Redesigning a minibinder for a Streptomyces LTD domain-containing protein

The target is an LTD domain-containing protein from Streptomyces: MSASVSVTARRLTAAAATAAALIGVTALPASAADHHQRSYRQSVVISGVHLDHQARDHRSNRVLNREWVEITNNTRHDVNLSGWTLSDRHGHTYTFHHYRLDGRATVRVHTGYGRDTRTDLYQDRRTPIWDRHADTATLRNDHHRVVDHIGWDNTRRGDRDDRRHAHHR

The starting binder is: MSLRDFFYRDPDTGEFWAEFRGYRLLFEETESGSYEVAIFRDDDPSLFYLARISRREYERARRLARRQ

The predicted pose of the binder on its target:
Amino acid sequence: MSASVSVTARRLTAAAATAAALIGVTALPASAADHHQRSYRQSVVISGVHLDHQARDHRSNRVLNREWVEITNNTRHDVNLSGWTLSDRHGHTYTFHHYRLDGRATVRVHTGYGRDTRTDLYQDRRTPIWDRHADTATLRNDHHRVVDHIGWDNTRRGDRDDRRHAHHR
Amino acid sequence: MSLRDFFYRDPDTGEFWAEFRGYRLLFEETESGSYEVAIFRDDDPSLFYLARISRREYERARRLARRQ
Repeated sequence: MSASVSVTARRLTAAAATAAALIGVTALPASAADHHQRSYRQSVVISGVHLDHQARDHRSNRVLNREWVEITNNTRHDVNLSGWTLSDRHGHTYTFHHYRLDGRATVRVHTGYGRDTRTDLYQDRRTPIWDRHADTATLRNDHHRVVDHIGWDNTRRGDRDDRRHAHHR
Repeated sequence: MSLRDFFYRDPDTGEFWAEFRGYRLLFEETESGSYEVAIFRDDDPSLFYLARISRREYERARRLARRQ
């Protein structure tokens, strides 16, 4: 077993490392199993969404691949995700193809092109998918039943955030 | 400088925030009863990272922010 590859040091983004430093670390992305009684029933969850806002070159494949959704298997045994789908609010849909997610593992589903590995999958798109102001990521199983979803809406916050830097400095 | 100094409550919205190393972090309980952190770069109103967190982590952030 090439578990050595999955022993890959967890690649924390700068944002995840910042959260870990502030609130005691082991939270991300295991947290969904913790409390939400409803989460005990969710063996596979969307554990995070990474939307690297690049004002400069957001069309290059490298930049597209800084946009991803994290999916975590909260059980101790692998789960076959083949035929499952991940969709945005507008129906742009990625279908998992011949992929099993190991127990306790997290996979990143990147927007752009790349070679699929055990830890990183690629939607092969040429444009961004996830709206940074408001969107919903929905995970469905191979019987089209919603397994999990996570949403954000920052349109009201965007109007006020400029004042926060001045106010707290 | 204590850890608490990075946390605050927004007086206008009541939201629990932290600022650290060029990021702003918003800690929320969702309508479904789960807990999340939304992360923004300091000068960018758009979402940079969203992640699920445990209740314990949320309550820690809330306690750190309640005195600010």

All the structures and binding effects here come from computation, not from measurement.

1. If I had to sum up the prediction for L25F+L64M in a word, it'd be neutral. On the binder's third strand, L25 rests against target A19 and L22, and phenylalanine keeps both while reaching T18. This hydrophobic patch seems to have room for a larger side chain. Binder position 64, in the helix, has no lasting contact either way. The starting design remains the incumbent, the best so far.

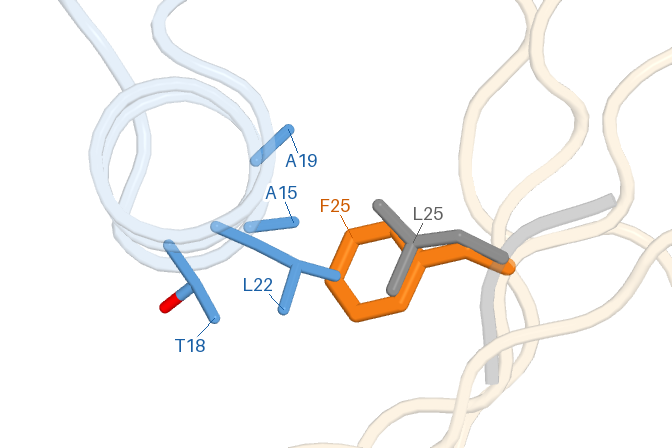
L25F beside target A15, T18, A19 and L22, with the old side chain in gray, the new one in orange and target residues in blue. Only one of the repeated predictions is pictured each time, with dashes for its possible hydrogen bonds; the description keeps to bonds found in a majority of the models.

2. According to the prediction, L47P makes the binder worse at holding the target. On the fifth strand, L47 touches target L51 and W152 and forms a backbone hydrogen bond with R132. Proline trades these for contact with target N154, and the binder shifts. Its constrained backbone probably suits this pairing strand poorly.

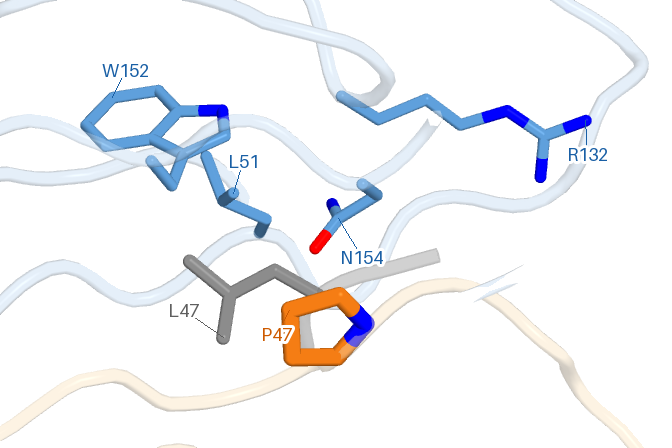
L47P with target L51, R132, W152 and N154.

3. Note: R41E is expected to leave the strength of the complex about unchanged. Reversing this charge on the fourth strand removes a salt bridge to target D52, and the binder repositions without finding the glutamate a steady partner. The bridge appears dispensable, but the substitution is not kept.

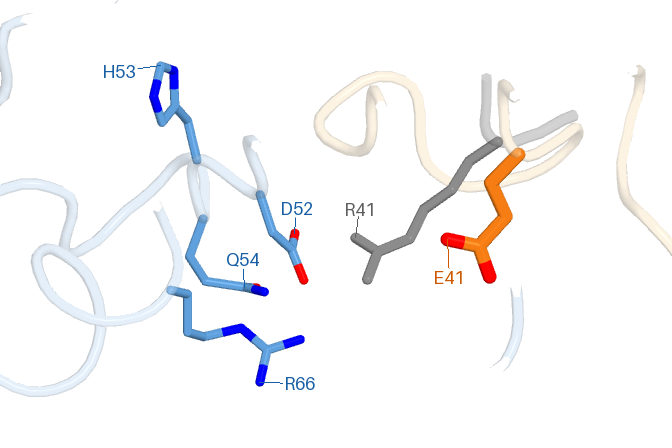
R41E near target D52, H53, Q54 and R66.

4. In a word, the forecast for Y49F is worse. Y49, on the fifth strand, lies against target V49, H50 and E70 and hydrogen-bonds to that glutamate. Phenylalanine keeps target V49 and H50 and adds A15 and A16, but loses E70. Since the side chains differ only by a hydroxyl, the hydrogen bond is probably worth more than the extra packing.

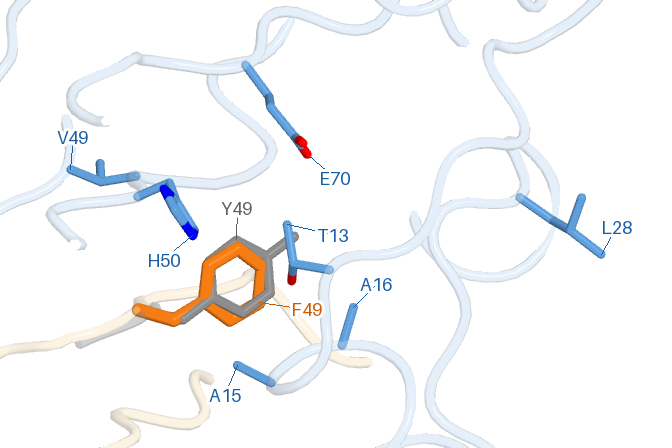
Y49F among target A15, A16, V49, H50 and E70.

5. The prediction has I39W+A61I making the binder far worse at holding the target. In the incumbent, I39 on the fourth strand meets target A15, while A61 in the binder's helix has no steady target contact. The mutant cannot be placed reliably, so there are no new contacts to read. Tryptophan may be too bulky here, though either substitution could be responsible.

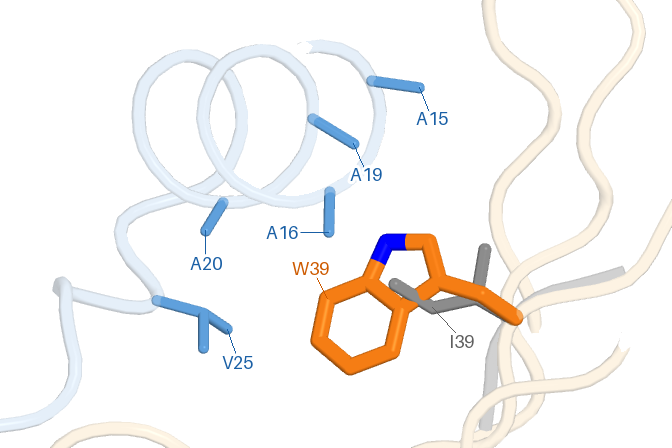
I39W with target A15, A16, A19, A20 and V25.

6. Note that W17F+V37S is expected to weaken the complex greatly. W17, on the second strand, lies against target R157, and V37, on the fourth, only grazes target L28. No trustworthy arrangement emerges for the mutant. A smaller ring might support the arginine less well, or serine might destabilize the binder's sheet, but the effects cannot be separated.

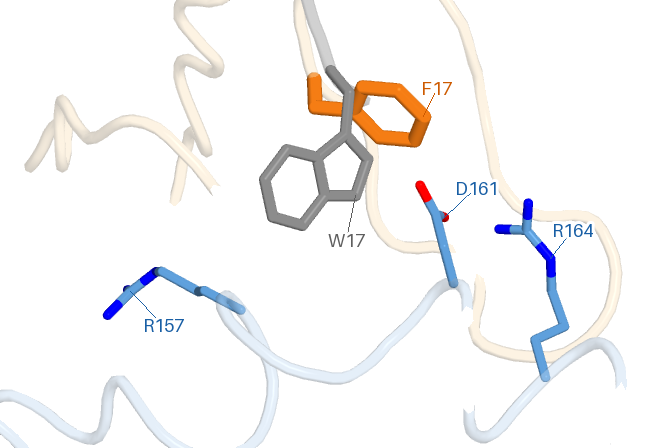
W17F beside target R157, D161 and R164.

7. Summed up briefly, the prediction for R24Q+A51E is far worse. R24 on the third strand only brushes target D161, as A51 on the fifth does target L28, S47 and G48. The mutant's placement is too uncertain to explain the loss. One possibility is that glutamate forces bulk and charge into a tight spot beside the paired strands.

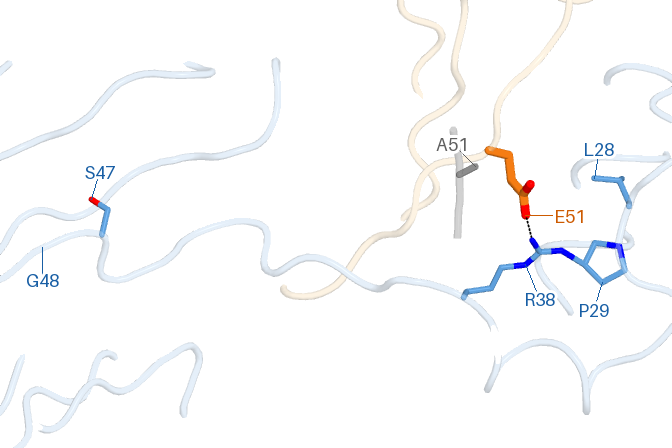
A51E near target L28, P29, S47 and G48.

8. According to the prediction, R41Q+F48L makes the binder no better or worse at holding the target. Glutamine gives up the salt bridge to target D52. On the fifth strand, leucine loses the ring's contacts with target A15 and H50, but keeps the backbone hydrogen bond to L51 and adds one to D52. Backbone pairing may matter more here than the ring does.

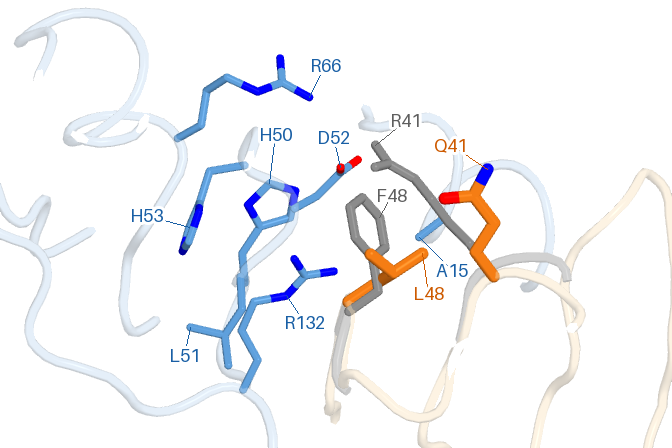
R41Q+F48L with target A15, H50, L51 and D52.

9. Note: T13S is expected to leave the complex about as stable as before. T13 sits in a binder loop against target R160, which serine, a methyl group smaller, scarcely reaches. That contact seems to contribute little.

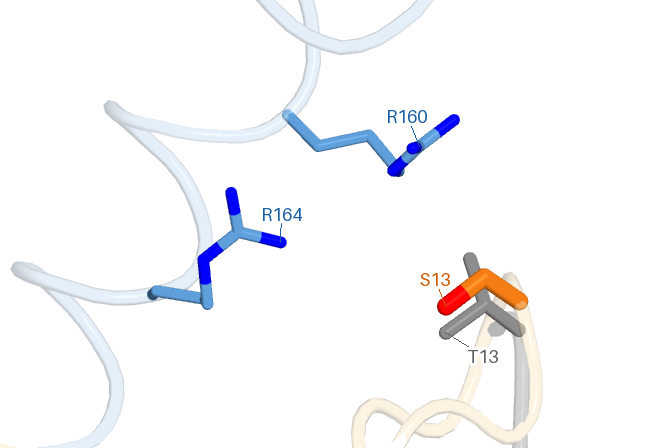
T13S beside target R160 and R164.

10. My one-word summary of the prediction for E28P+R60L would be worse. Proline removes the third strand's salt bridge to target R157, while position 60 in the binder's helix only skims target I23 before and after. The binder also moves, bringing its D44 near the like-charged target D52. The lost bridge, a distorted strand or that repulsion could each contribute.

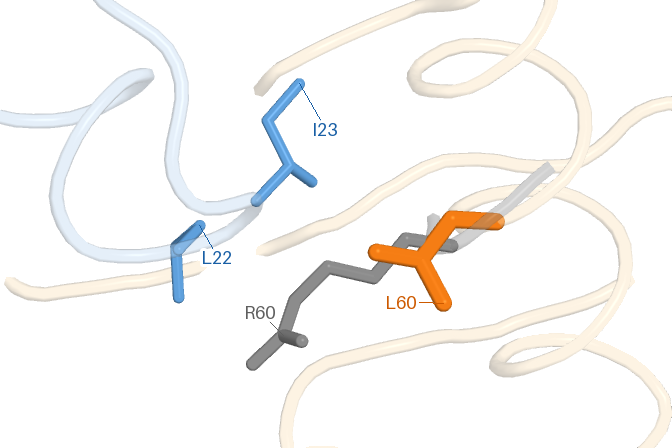
R60L near target L22 and I23.

11. As modelled, I53S+A61Y leaves the binder worse at holding the target. Loop residue 53 loses its faint touch on target L28, while Y61 in the binder's helix gains a hydrogen bond to the backbone of target G24, and the binder shifts. These contacts do not clearly explain the decline, but a new hydrogen bond evidently guarantees no gain.

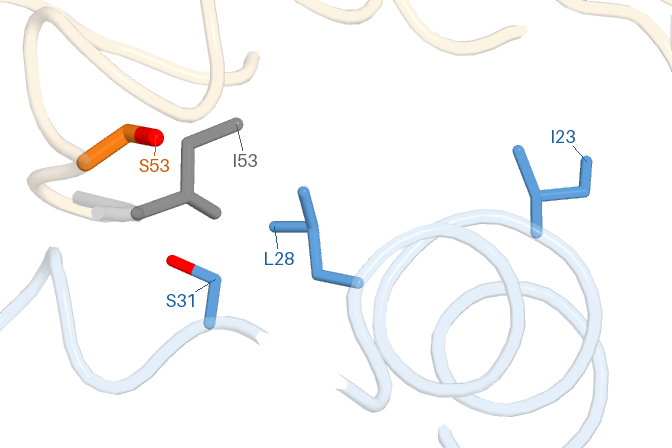
I53S with target I23, L28 and S31.

12. Note that F20Y+L47F is expected to leave binding about where it is. On the second strand, tyrosine preserves the packing against target T18 and L22. Binder F47 keeps target L51 and W152 and adds N154, though the backbone bond to R132 disappears as the binder resettles. Both sites appear to tolerate these aromatic replacements, and the starting design is still the incumbent.

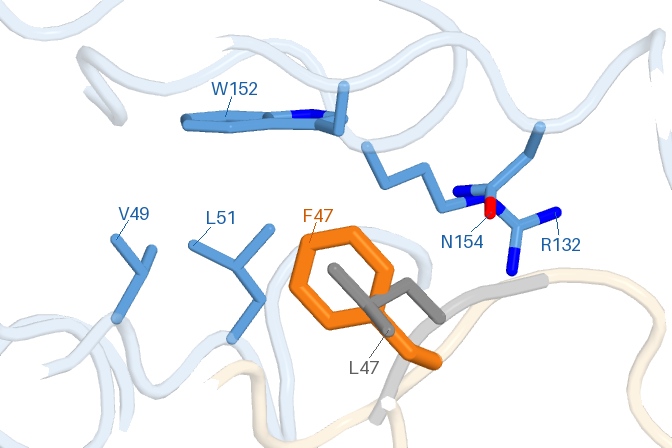
L47F among target L51, R132, W152 and N154.

13. If I had to sum up the computed effect of E36V+S46G in a word, it'd be better. Direct contacts actually fade, between position 36 on the fourth strand and target I150, and between loop position 46 and target R132. As the binder shifts, however, its D44 gains a salt bridge to that arginine and its L47 settles against it. Glycine's flexibility may let the loop fit more comfortably, although neither substitution is tested alone. This mutant becomes the incumbent.

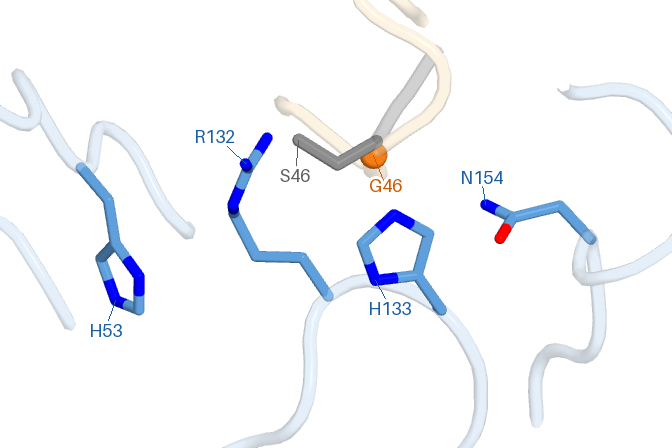
S46G beside target H53, R132, H133 and N154.

14. According to the prediction, F40L makes the new incumbent worse at holding the target. F40, on the fourth strand, rests on target N154, which leucine hardly reaches. The binder moves and gains some contacts nearby, but target R132 loses its salt bridge with binder D44 and its backbone bond with binder L47. The ring may help seat this part of the sheet.

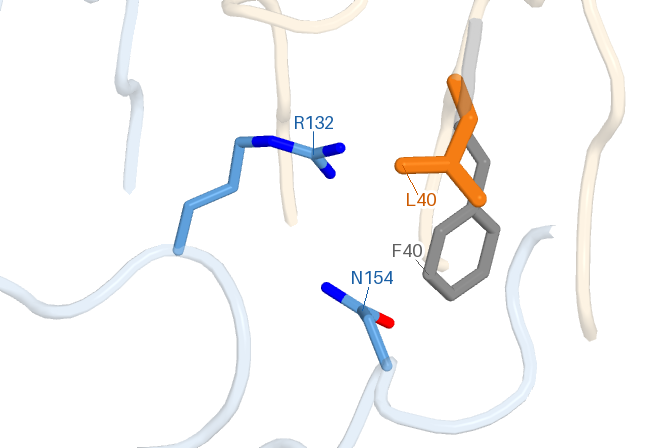
F40L with target R132 and N154.

15. Note: L25E+P45H is expected to weaken the complex severely. Glutamate loses the leucine's contacts with target A19 and L22. As the binder shifts, its F7 and F20 also leave target L22, and its Y23 leaves target T18. Loop position 45 merely swaps light contact with target H133 and N154 for H53. A charge in the hydrophobic patch is the likelier cause, given that phenylalanine is tolerated there, but P45H may contribute.

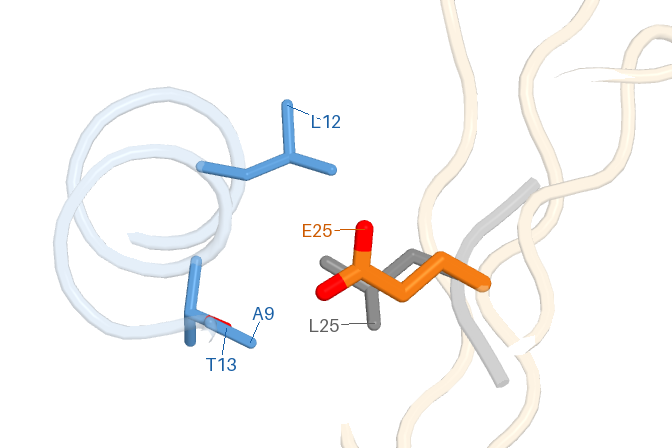
L25E near target A9, L12 and T13, with the old binder laid onto the new pose.

16. In a word, the prediction for L47Y is better. Leucine contacts target L51, R132 and W152, whereas tyrosine lies against A15, H50 and D52 and hydrogen-bonds to H50. It takes over the site of binder F48, which now meets target L51, W152 and N154. Binder P45 and G46 gain backbone hydrogen bonds to target R132 and H53, respectively, although binder D44 loses its salt bridge and approaches target D52. The hydroxyl may favor this rearrangement, but the earlier phenylalanine, tested in a different background, is an imperfect comparison. L47Y is carried forward.

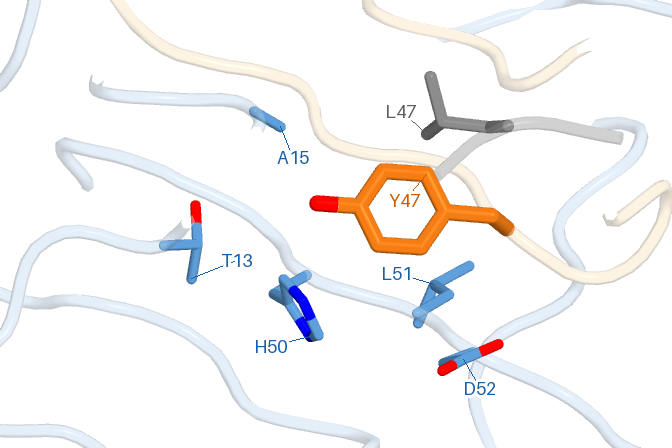
L47Y among target A15, H50, L51 and D52, with the old binder laid onto the new pose.

17. By the prediction, G46H makes the binder worse at holding the target. Histidine touches target R132, H133 and N154 and hydrogen-bonds to H133. In exchange, the binder shifts and loses the backbone bonds from its G46 to target H53 and from its P45 to target R132. The loop probably fits best with no side chain here, and glycine stays.

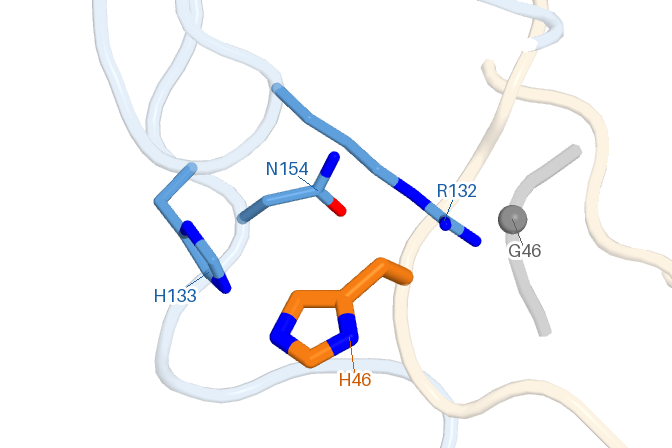
G46H beside target R132, H133 and N154, with the old binder laid onto the new pose.

The best design overall carries E36V+S46G+L47Y and is predicted to bind far better than the start, with a confidently modelled interface: MSLRDFFYRDPDTGEFWAEFRGYRLLFEETESGSYVVAIFRDDDPGYFYLARISRREYERARRLARRQ

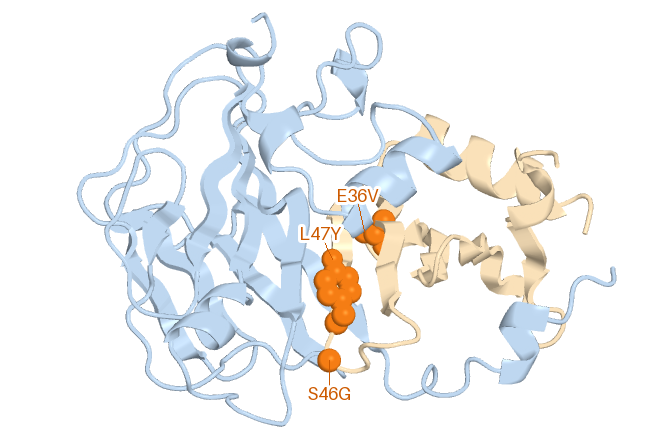
The whole final complex, with the target in pale blue, the binder in pale orange and the side chains that differ from the start as orange spheres.

The predictions favor a binder whose fifth strand pairs with the target, here through backbone bonds from F48, L50 and R52 to target L51, V49 and S47. Along that strand they prefer tyrosines at 47 and 49, which combine packing with hydrogen bonds to target H50 and E70. They also favor glycine at binder position 46 and phenylalanine at 40, against target N154. Valine at 36 is retained, though its own contribution is unknown.

Around target T18, A19, L22 and I23, the predictions favor hydrophobic or aromatic side chains, supplied by binder F7, F20, Y23, L25 and F27. Salt bridges seem to vary in value: binder R41 is replaceable, while E15 and E28 still pair with target R157 in the final design.

The clearest things to avoid in the binder are proline at 47, histidine at 46, leucine at 40 and losing the hydroxyl at 49. Paired substitutions suggest, less certainly, also avoiding negative charge at 25 or 51, proline at 28, extra bulk at 39 or 61, and shrinking W17 and V37 together.